Q: The target is the NlpC/P60 domain of probable endopeptidase p60 from Listeria grayi: SASFSALYAEAKKHLGKPYTWGARGPSTFDCSGFTSYVFNQVGLSLSGNSATQYANSTKISESQAQPGDLVFFNYGSGIAHVGIYIGGGQMIDAQDNGVSIDNIHGNGWGQYLVGFGRV

The starting antibody Fv is: VH: EVQLVESGGGLVQPGGSLRLSCAASGFTFSNFLMNWVRQAPGKGLEWVGQIYSKKSGGTTHYAESVKGRFTISRDDSKNSLYLQMNSLKTEDTAVYYCARLQNTPPYGSYWGQGTTVTVSS VL: DIVMTQTPLSLSVTPGQPASISCKSSQSLVYDGGRSPLNWVLQKPGQSPQRLIYEVSNRDSGVPDRFSGSGSGTDFTLKISRVEAEDVGVYYCMQSFLPRTFGQGTKLEIK

The predicted pose of the binder on its target:
């Protein structure tokens, strides 16, 4: 919980920052760039694109997911999106409309949800 | 049903100004980045620029050909996207489309019918 | 700016036959697990553009499965397995890094 508090405090600093394909922060982000940047800023190692982050994480069921776990989505051609789970069915993520808090099951996200990963 | 309706096109002399509008309906406009794309007569599509949602900072990006002359803005209370075009040139003559394009959920490509801008003396 | 180059610029196809359109980018579009922000857009005669394919190979809702996209790096392809009369129009590839750029277009006609 203290570890998540620091992670989420760092993540929230970036709310509203624009999404740019290929961006790794701190000014703009893509999805995996955001998760990597935020983790690294609090001393937690996370690197690679969304597919690499998925491959290298411990797979966690939704019922066991905790705030601070990564949440992953597949749009049809492999892992395409990653966010930081914040509990209550919500994530903080960099998506086309910027860094935002999104419902992992709502607004069309749920049909693409793959699962969770613990770093 | 998602609808985008452009207006404000017309005939203008080189050096003049014109403001285009795009009225949006059928979706929560304030959640989406929006684009302007143009097509000169007999030519292909050219991206003009985009504006992010306010929660993404409301920042704008432009094609080099229009940077410094065109300004994109939005009014979320009116579900409207705007393109202010200043210092118009003959090469700005085109049909101008507003568009909502998503590579993340919710997916879809929505374009208006376009509005024609003609810049000639 | 990333330049997108389409070949051919014009294509005349007998109904029922396949068609293939090439799109090459001036820089690699690969990042984030091999994903590329490469889209295909169709503008039918007298109509506004509509997107067919996003992220190289994913069809938008309502797009027939005779359309398929493939490729990686700098080389991308749109294929139509069996061309129908309704497929007539101009096809554009578009990359979504900023600034977003389109290819020149490929006009598909029925012969």
């Amino acid at each position: 919980s203290a570890s998540f508090s620091a992670l989420y405090a760092e993540a929230k600093k970036h709310l509203g920052k624009p999404y740019t394909w290929g961006a790794r922060g701190p000014s703009t982000f893509d999805c995996s760039g955001f998760t990597s940047y935020v983790f690294n800023q609090v001393g937690l190692s996370l690197s690679g694109n969304s597919a690499t982050q998925y491959a290298n994480s411990t797979k966690i069921s939704e019922s066991q997911a905790q705030p601070g776990d990564l949440v992953f989505f597949n749009y049809g051609s492999g892992i395409a999106h990653v966010g930081i789970y914040i509990g209550g069915g919500q994530m903080i993520d960099a998506q086309d409309n910027g860094v935002s808090i999104d419902n992992i099951h709502g607004n069309g996200w749920g049909q693409y949800l793959v699962g969770f990963g613990r770093v | 049903e998602v609808q985008l309706v452009e207006s404000g096109g017309g005939l203008v002399q080189p050096g003049g100004s014109l403001r285009l509008s795009c009225a949006a309906s059928g979706f929560t406009f304030s959640n989406f980045l929006m684009n302007w794309v143009r097509q000169a007569p007999g030519k292909g599509l050219e991206w003009v620029g985009q504006i992010y949602s306010k929660k993404s900072g409301g920042t704008t990006h432009y094609a080099e050909s229009v940077k410094g002359r065109f300004t994109i803005s939005r009014d979320d209370s009116k579900n409207s996207l705007y393109l202010q075009m200043n210092s118009l040139k003959t090469e700005d003559t085109a049909v101008y489309y507003c568009a909502r394009l998503q590579n993340t959920p919710p997916y879809g490509s929505y374009w208006g019918q376009g509005t024609t801008v003609t810049v000639s003396s | 700016d990333i330049v997108m180059t389409q070949t051919p610029l014009s294509l005349s196809v007998t109904p029922g036959q396949p068609a293939s359109i090439s799109c090459k980018s001036s820089q690699s579009l690969v990042y984030d697990g091999g994903r590329s922000p490469l889209n295909w857009v169709l503008q039918k005669p007298g109509q506004s553009p509509q997107r067919l394919i996003y992220e190289v190979s994913n069809r938008d809702s309502g797009v027939p499965d005779r359309f398929s996209g493939s490729g990686s790096g700098t080389d991308f392809t749109l294929k139509i397995s069996r061309v129908e009369a309704e497929d007539v129009g101009v096809y554009y590839c578009m990359q979504s890094f900023l600034p977003r750029t389109f290819g020149q277009g490929t006009k598909l006609e029925i012969k």

Where is the site?

A: It is mostly loops, including target Leu15 to Gly22 and Gln95 to Gly98, along with Tyr75, Asn107 and the helical Trp109 and Tyr112. Numbering is sequential along each chain, with no antibody scheme. All structures and binding effects here are computed and would need experiments to confirm them.

Q: Could heavy-chain Tyr52Trp + Gln102Asp + Thr104Ser weaken the interaction?

A: Yes, they are predicted to weaken it. Neither design settles into a reliable pose, so contacts cannot say why. The start remains the running best.

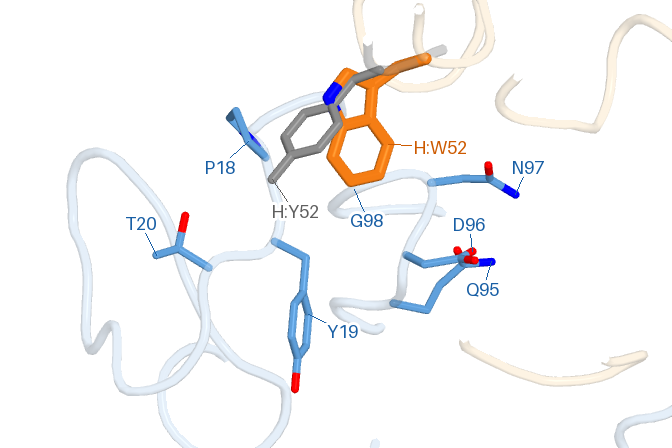
Heavy-chain Tyr52Trp with target Pro18, Tyr19 and Asn97, showing the old side chain in gray, the new in orange and target residues in blue. Each close-up shows one of several predicted models, with close polar atoms joined by dashes; only those that persist from model to model count as bonds in the text.

Q: Is light-chain Tyr31Phe bad news for binding?

A: Probably, by the prediction, so it is dropped. The ring loses its hydroxyl, but the placement is too uncertain to identify a lost partner.

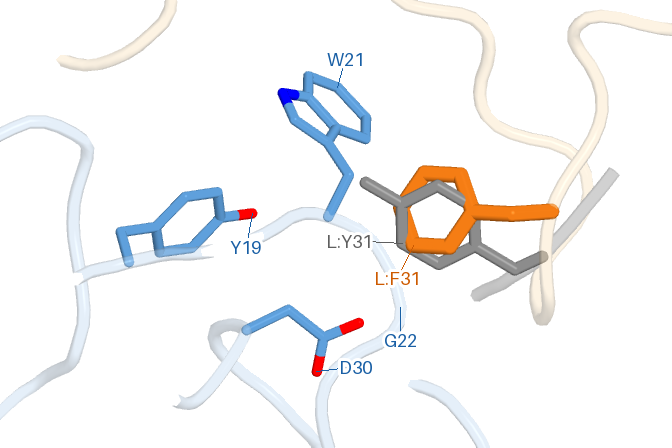
Light-chain Tyr31Phe with target Tyr19, Trp21 and Gly22.

Q: Light-chain Gly33Asn: good idea or bad idea?

A: Neither; predicted binding holds steady. Adding an amide side chain leaves the pose unresolved, and glycine stays.

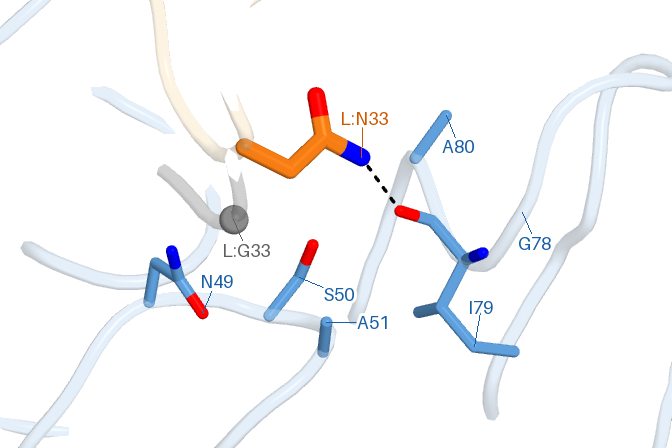
Light-chain Gly33Asn with target Asn49, Ser50 and Ala80.

Q: What does heavy-chain Gly57Leu do to binding?

A: It strengthens predicted binding and gives a new running best. A credible pose now appears, with the leucine grazing target Gly16. So faint a contact explains little, though replacing a flexible glycine may also steady CDR-H2.

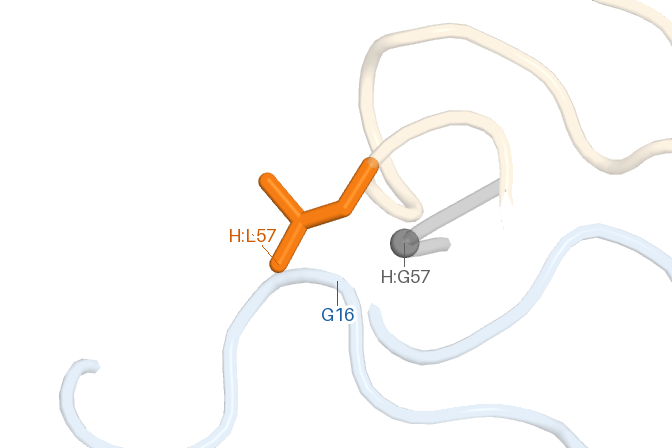
Heavy-chain Gly57Leu with target Gly16.

Q: Would you expect heavy-chain Gln102Phe to help engage the target?

A: No, it should hinder engagement, so glutamine stays. Glutamine brushes target Asp96 and Asn97, while phenylalanine reaches only Asp96. Heavy-chain Pro105 and Tyr107 also lose contact with target Tyr112, suggesting that the ring rearranges CDR-H3 unfavorably.

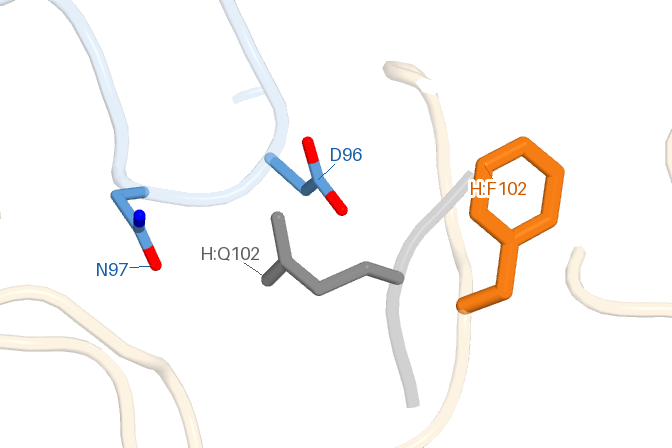
Heavy-chain Gln102Phe with target Asp96 and Asn97.

Q: True or false: heavy-chain Ser56Gln + light-chain Pro37Tyr + light-chain Ser57Leu changes binding very little.

A: False; modelled binding deteriorates sharply, the pose becomes uncertain, and the swaps are dropped. Beforehand, heavy-chain Ser56 hydrogen-bonds to the target Asn97 backbone and light-chain Pro37 rests against target Trp21, while light-chain Ser57 has no lasting contact. Larger residues may crowd the first two sites, but no swap is isolated.

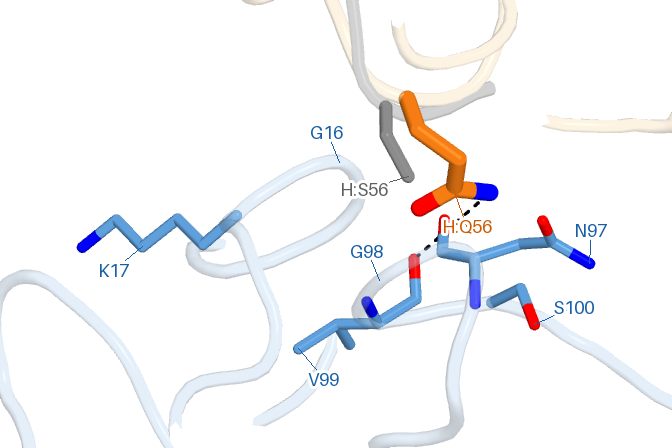
Heavy-chain Ser56Gln with target Gly16, Asn97 and Val99.

Q: Could heavy-chain Phe32Thr + heavy-chain Leu57Thr + light-chain Arg35Leu weaken the interaction?

A: Unlikely; it should stay similar, and the running best stands. Heavy-chain Thr32 loses a faint contact with target Asn97, while heavy-chain Thr57 meets target Leu15. Light-chain Leu35 gives up arginine's hydrogen bond to the target Ala80 backbone but lies against target Tyr75. These trades may cancel.

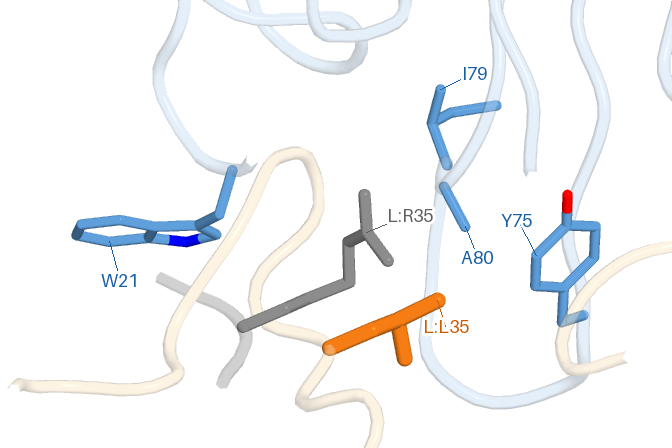
Light-chain Arg35Leu with target Trp21, Tyr75 and Ala80.

Q: Is light-chain Tyr54Val bad news for binding?

A: It is predicted to be neither good nor bad, and is not kept. Neither side chain at this framework position consistently reaches the target, although some contacts shift elsewhere.

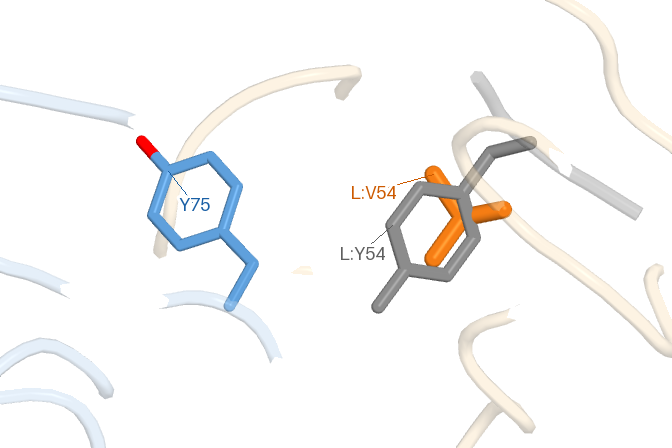
Light-chain Tyr54Val with target Tyr75.

Q: Light-chain Phe97Gln: good idea or bad idea?

A: Good idea; predicted affinity rises greatly, and the swap joins the running best. Phenylalanine simply leans on target Trp21. Glutamine keeps that contact, reaches target Thr20 and hydrogen-bonds to the Trp21 backbone, which a phenyl ring cannot do. Heavy-chain Ser53 and Ser56 also gain bonds to target Asn97 as heavy-chain Leu33 loses its own, so the benefit may extend across both chains.

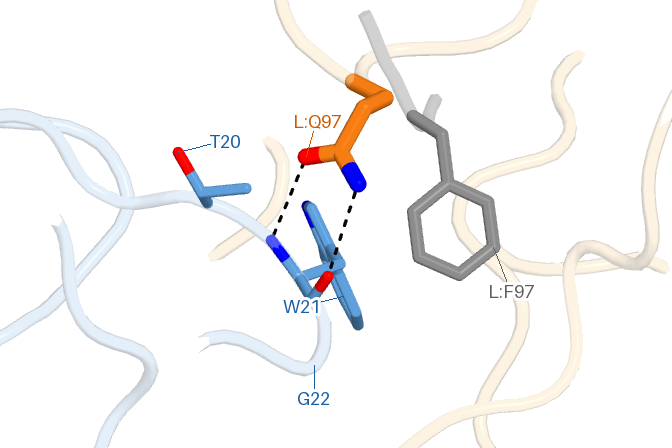
Light-chain Phe97Gln with target Thr20, Trp21 and Gly22.

Q: What does heavy-chain Thr104Lys + light-chain Tyr31Glu + light-chain Gln97Trp do to binding?

A: It severely weakens predicted binding and is discarded. Heavy-chain Lys104 reaches beyond target Asp96 to Tyr19, His81 and Gln95. However, light-chain Glu31 loses target Gly22, and light-chain Trp97 lacks the bond to the target Trp21 backbone. That missing bond plausibly contributes, though this step cannot separate the swaps.

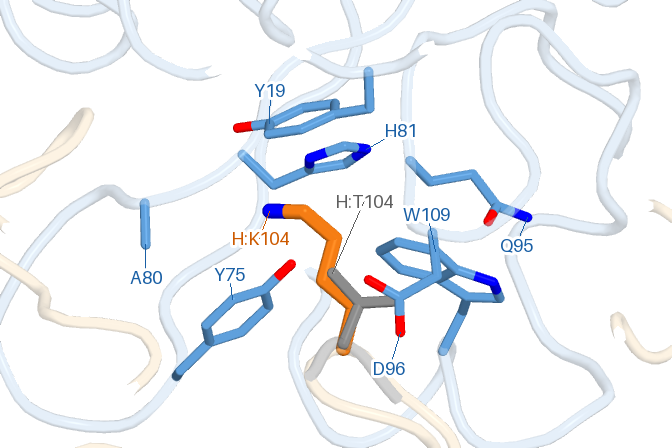
Heavy-chain Thr104Lys with target Tyr19, His81, Gln95 and Asp96.

Q: Would you expect heavy-chain Leu33Asn + light-chain Asp32Lys + light-chain Gln97Met to help?

A: No, it should hinder engagement badly, so none is kept. Heavy-chain Asn33 adds hydrogen bonds to target Asp96 and Asn97, but light-chain Lys32 abandons target Ser32, Asn49 and Ser50 for the area around Tyr19 and Trp21. Light-chain Met97, like tryptophan, touches target Trp21 without bonding to its backbone, which may again be costly.

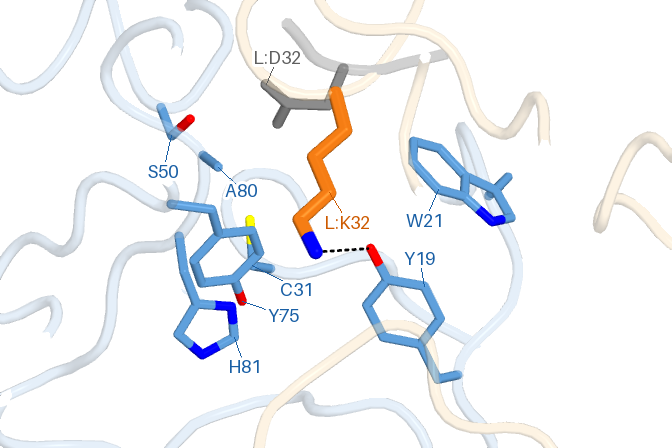
Light-chain Asp32Lys with target Tyr19, Trp21 and Ser50.

Q: True or false: heavy-chain Thr59Gln + heavy-chain Pro106Gln + light-chain Asp32Tyr changes binding very little.

A: False; computed binding deteriorates, and the running best stands. Heavy-chain Gln59 loses threonine's bond to the target Gly16 backbone, and light-chain Tyr32 loses aspartate's bonds to target Ser32 and Ser50. Heavy-chain Gln106 gains a bond to target Tyr75, but the whole antibody shifts, making blame hard to assign.

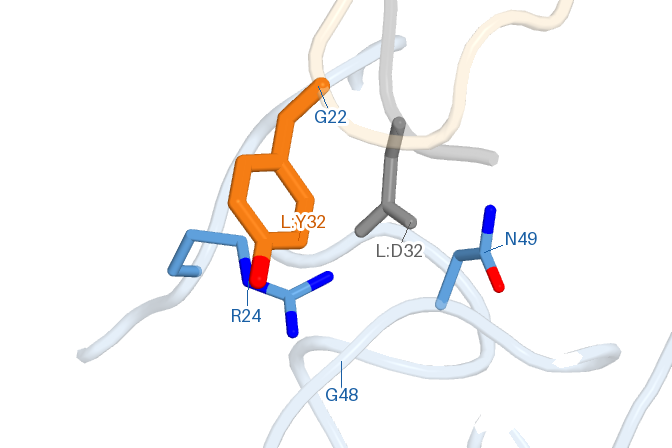
Light-chain Asp32Tyr with target Gly22, Arg24 and Gly48, the old binder overlaid on the new pose.

Q: Could heavy-chain Asn31Asp + heavy-chain Tyr107Asn + light-chain Ser36Gly weaken the interaction?

A: Unlikely; it should strengthen it slightly, and all three carry forward. Heavy-chain Asp31 turns a glancing contact with target Asn107 into a hydrogen bond. Heavy-chain Asn107 largely withdraws from target Tyr112, while light-chain Gly36 just reaches target Trp21. Heavy-chain Thr104 also gains a backbone bond to target Asp96. The new bonds may outweigh the losses, but the credit belongs to the set.

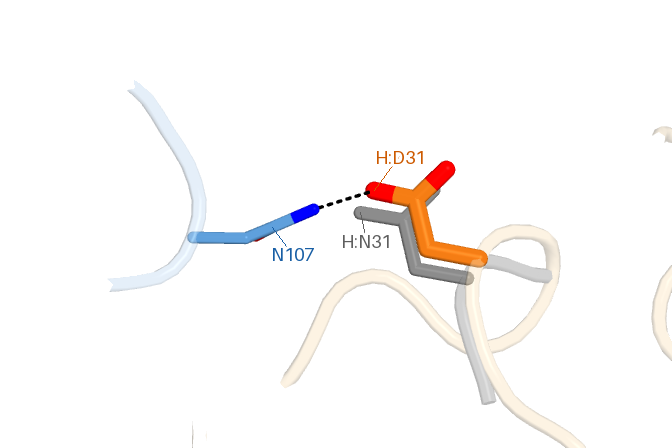
Heavy-chain Asn31Asp with target Asn107.

Q: Is heavy-chain Thr104Arg bad news for binding?

A: Mildly so, in the prediction, and threonine stays. Arginine adds hydrogen bonds to target Tyr19, Tyr75 and His81, yet heavy-chain Asp31 loses its bond to target Asn107, and heavy-chain Leu33 comes away from target Asp96 and Asn97. Accommodating a long, charged side chain may cost more than its contacts return.

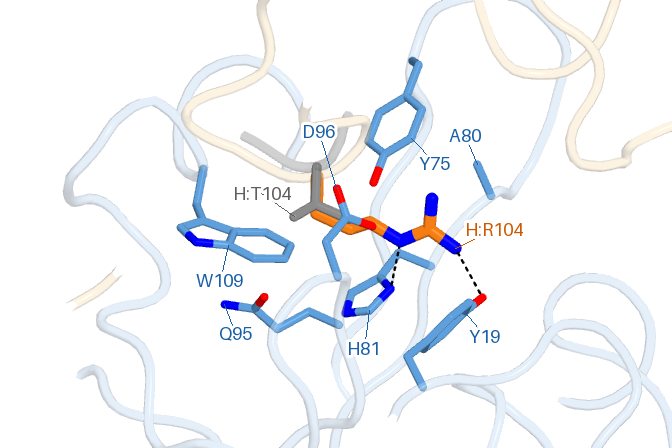
Heavy-chain Thr104Arg with target Tyr19, Tyr75 and His81.

Q: Light-chain Glu55Tyr: good idea or bad idea?

A: Neither, really; modelled binding holds steady, so glutamate remains. Tyrosine keeps contact with target Trp21 and adds Tyr75, but light-chain Tyr31 loses a bond to the target Trp21 backbone. Gains and losses seem to balance.

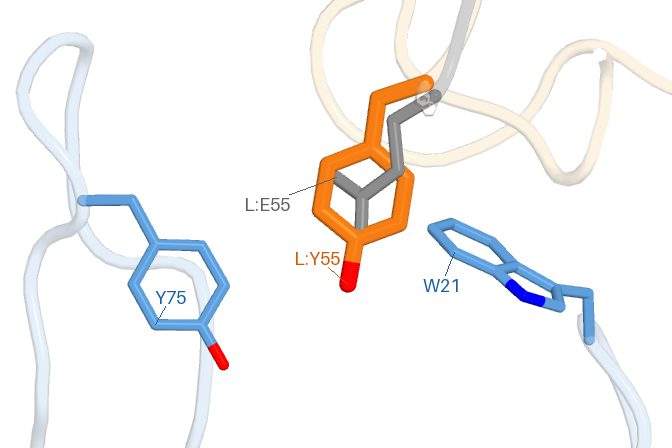
Light-chain Glu55Tyr with target Trp21 and Tyr75.

Q: What does heavy-chain Leu33His + heavy-chain Lys55Leu + light-chain Gly36Met do to binding?

A: It greatly weakens predicted binding and is set aside. Heavy-chain His33 trades contact with target Asp96 for a bond to Gln95, heavy-chain Leu55 settles against target Ile101, and light-chain Met36 only skims target Trp21, as glycine does. Heavy-chain Asp31 and Ser53 lose existing hydrogen bonds, suggesting a disturbed fit with no single clear cause.

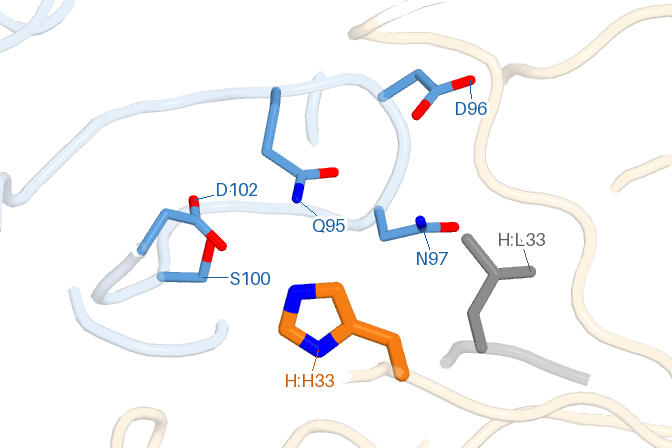
Heavy-chain Leu33His with target Gln95, Asp96 and Asn97.

Q: Would you expect heavy-chain Asp31Ser + heavy-chain Ser56Val + light-chain Gly36Ser to help?

A: No, it should hinder engagement, so the running best stands. Heavy-chain Ser31 still bonds to target Asn107, and light-chain Ser36 loses only a faint contact. The likeliest culprit, though not isolated, is heavy-chain Val56, which has no hydroxyl to bond with the backbone of target Asn97 and Val99.

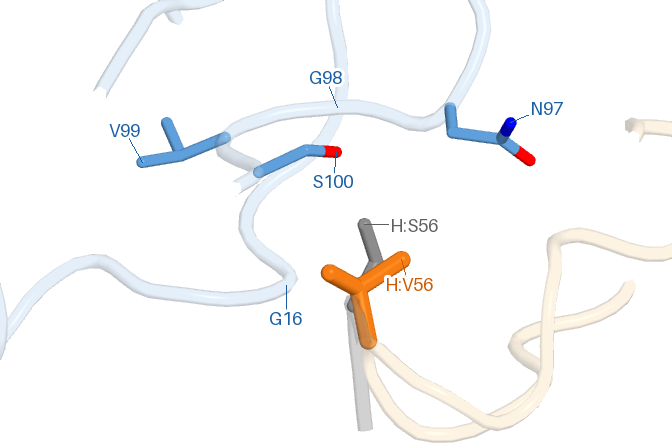
Heavy-chain Ser56Val with target Asn97, Val99 and Ser100.

Q: True or false: compared with the running best, heavy-chain Asn103Ser changes binding very little.

A: False; predicted binding improves, and serine is kept. Both residues bond to target Asp96 through their own backbone, but neighboring heavy-chain Thr104 now adds a bond to the Asp96 backbone. The smaller side chain may let CDR-H3 seat better.

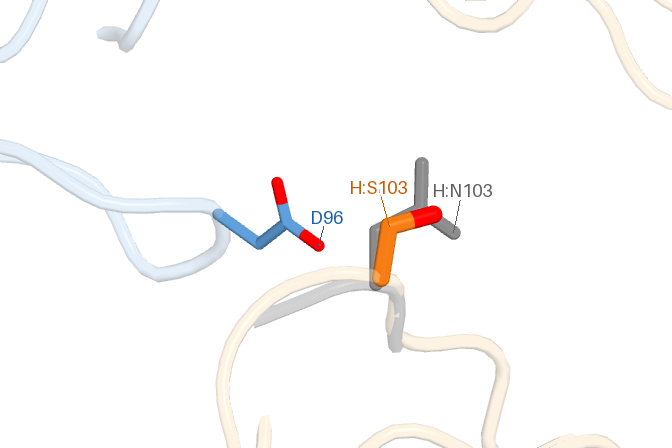
Heavy-chain Asn103Ser with target Asp96.

Q: Could heavy-chain Lys55Thr weaken the interaction?

A: Unlikely; it should stay similar, and lysine remains. Threonine replaces light contacts with target Leu15, Ser100 and Ile101 with a hydrogen bond to Ser100, apparently an even exchange.

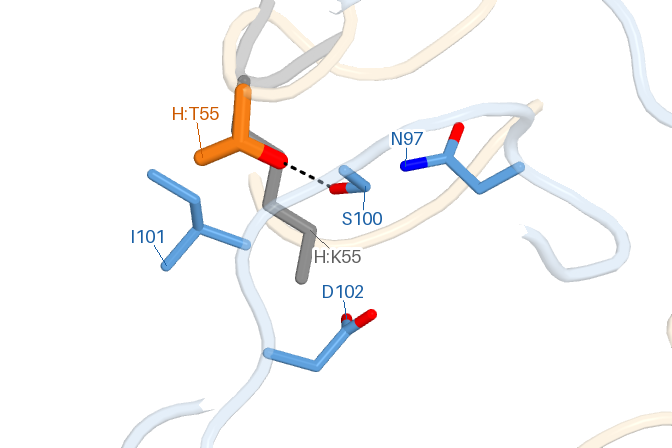
Heavy-chain Lys55Thr with target Ser100 and Ile101.

Q: Which design is best overall?

A: The one carrying heavy-chain Asn31Asp + Gly57Leu + Asn103Ser + Tyr107Asn and light-chain Ser36Gly + Phe97Gln. It has a confidently modelled interface and is predicted to bind far better than the start: VH: EVQLVESGGGLVQPGGSLRLSCAASGFTFSDFLMNWVRQAPGKGLEWVGQIYSKKSLGTTHYAESVKGRFTISRDDSKNSLYLQMNSLKTEDTAVYYCARLQSTPPNGSYWGQGTTVTVSS VL: DIVMTQTPLSLSVTPGQPASISCKSSQSLVYDGGRGPLNWVLQKPGQSPQRLIYEVSNRDSGVPDRFSGSGSGTDFTLKISRVEAEDVGVYYCMQSQLPRTFGQGTKLEIK

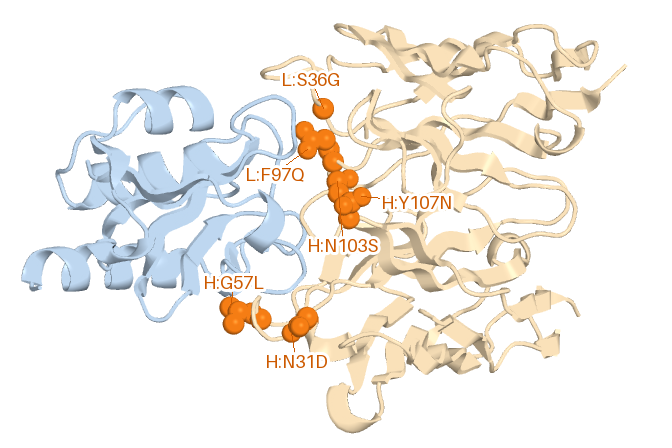
The whole final complex, with the target pale blue, the binder pale orange and side chains that differ from the start as orange spheres.

Q: What does this target want from a binder?

A: The predictions favor a grip on two target loops. Around target Asp96 and Asn97, they favor small hydrogen-bonding residues, namely heavy-chain Ser53, Ser56, Ser103 and Thr104, supported by the nonpolar surfaces of heavy-chain Leu33 and Tyr52. Around target Trp21, they favor an amide at light-chain 97 that bonds to the backbone, while light-chain Tyr31, Arg35, Pro37 and Glu55 surround the residue. At the edges, heavy-chain Leu57 covers target Leu15 and Gly16, heavy-chain Pro105 meets target Tyr75, Trp109 and Tyr112, and heavy-chain Asp31 and light-chain Asp32 bond to target Asn107 and Asn49, respectively.

The predictions disfavor phenylalanine at heavy-chain 102 and, mildly, arginine at heavy-chain 104. Less certainly, since the evidence comes from combined swaps, they also disfavor replacing heavy-chain Leu33, heavy-chain Ser56 or light-chain Asp32, or putting tryptophan or methionine at light-chain 97. Extra contacts from a larger side chain seem to offer little when they displace existing hydrogen bonds.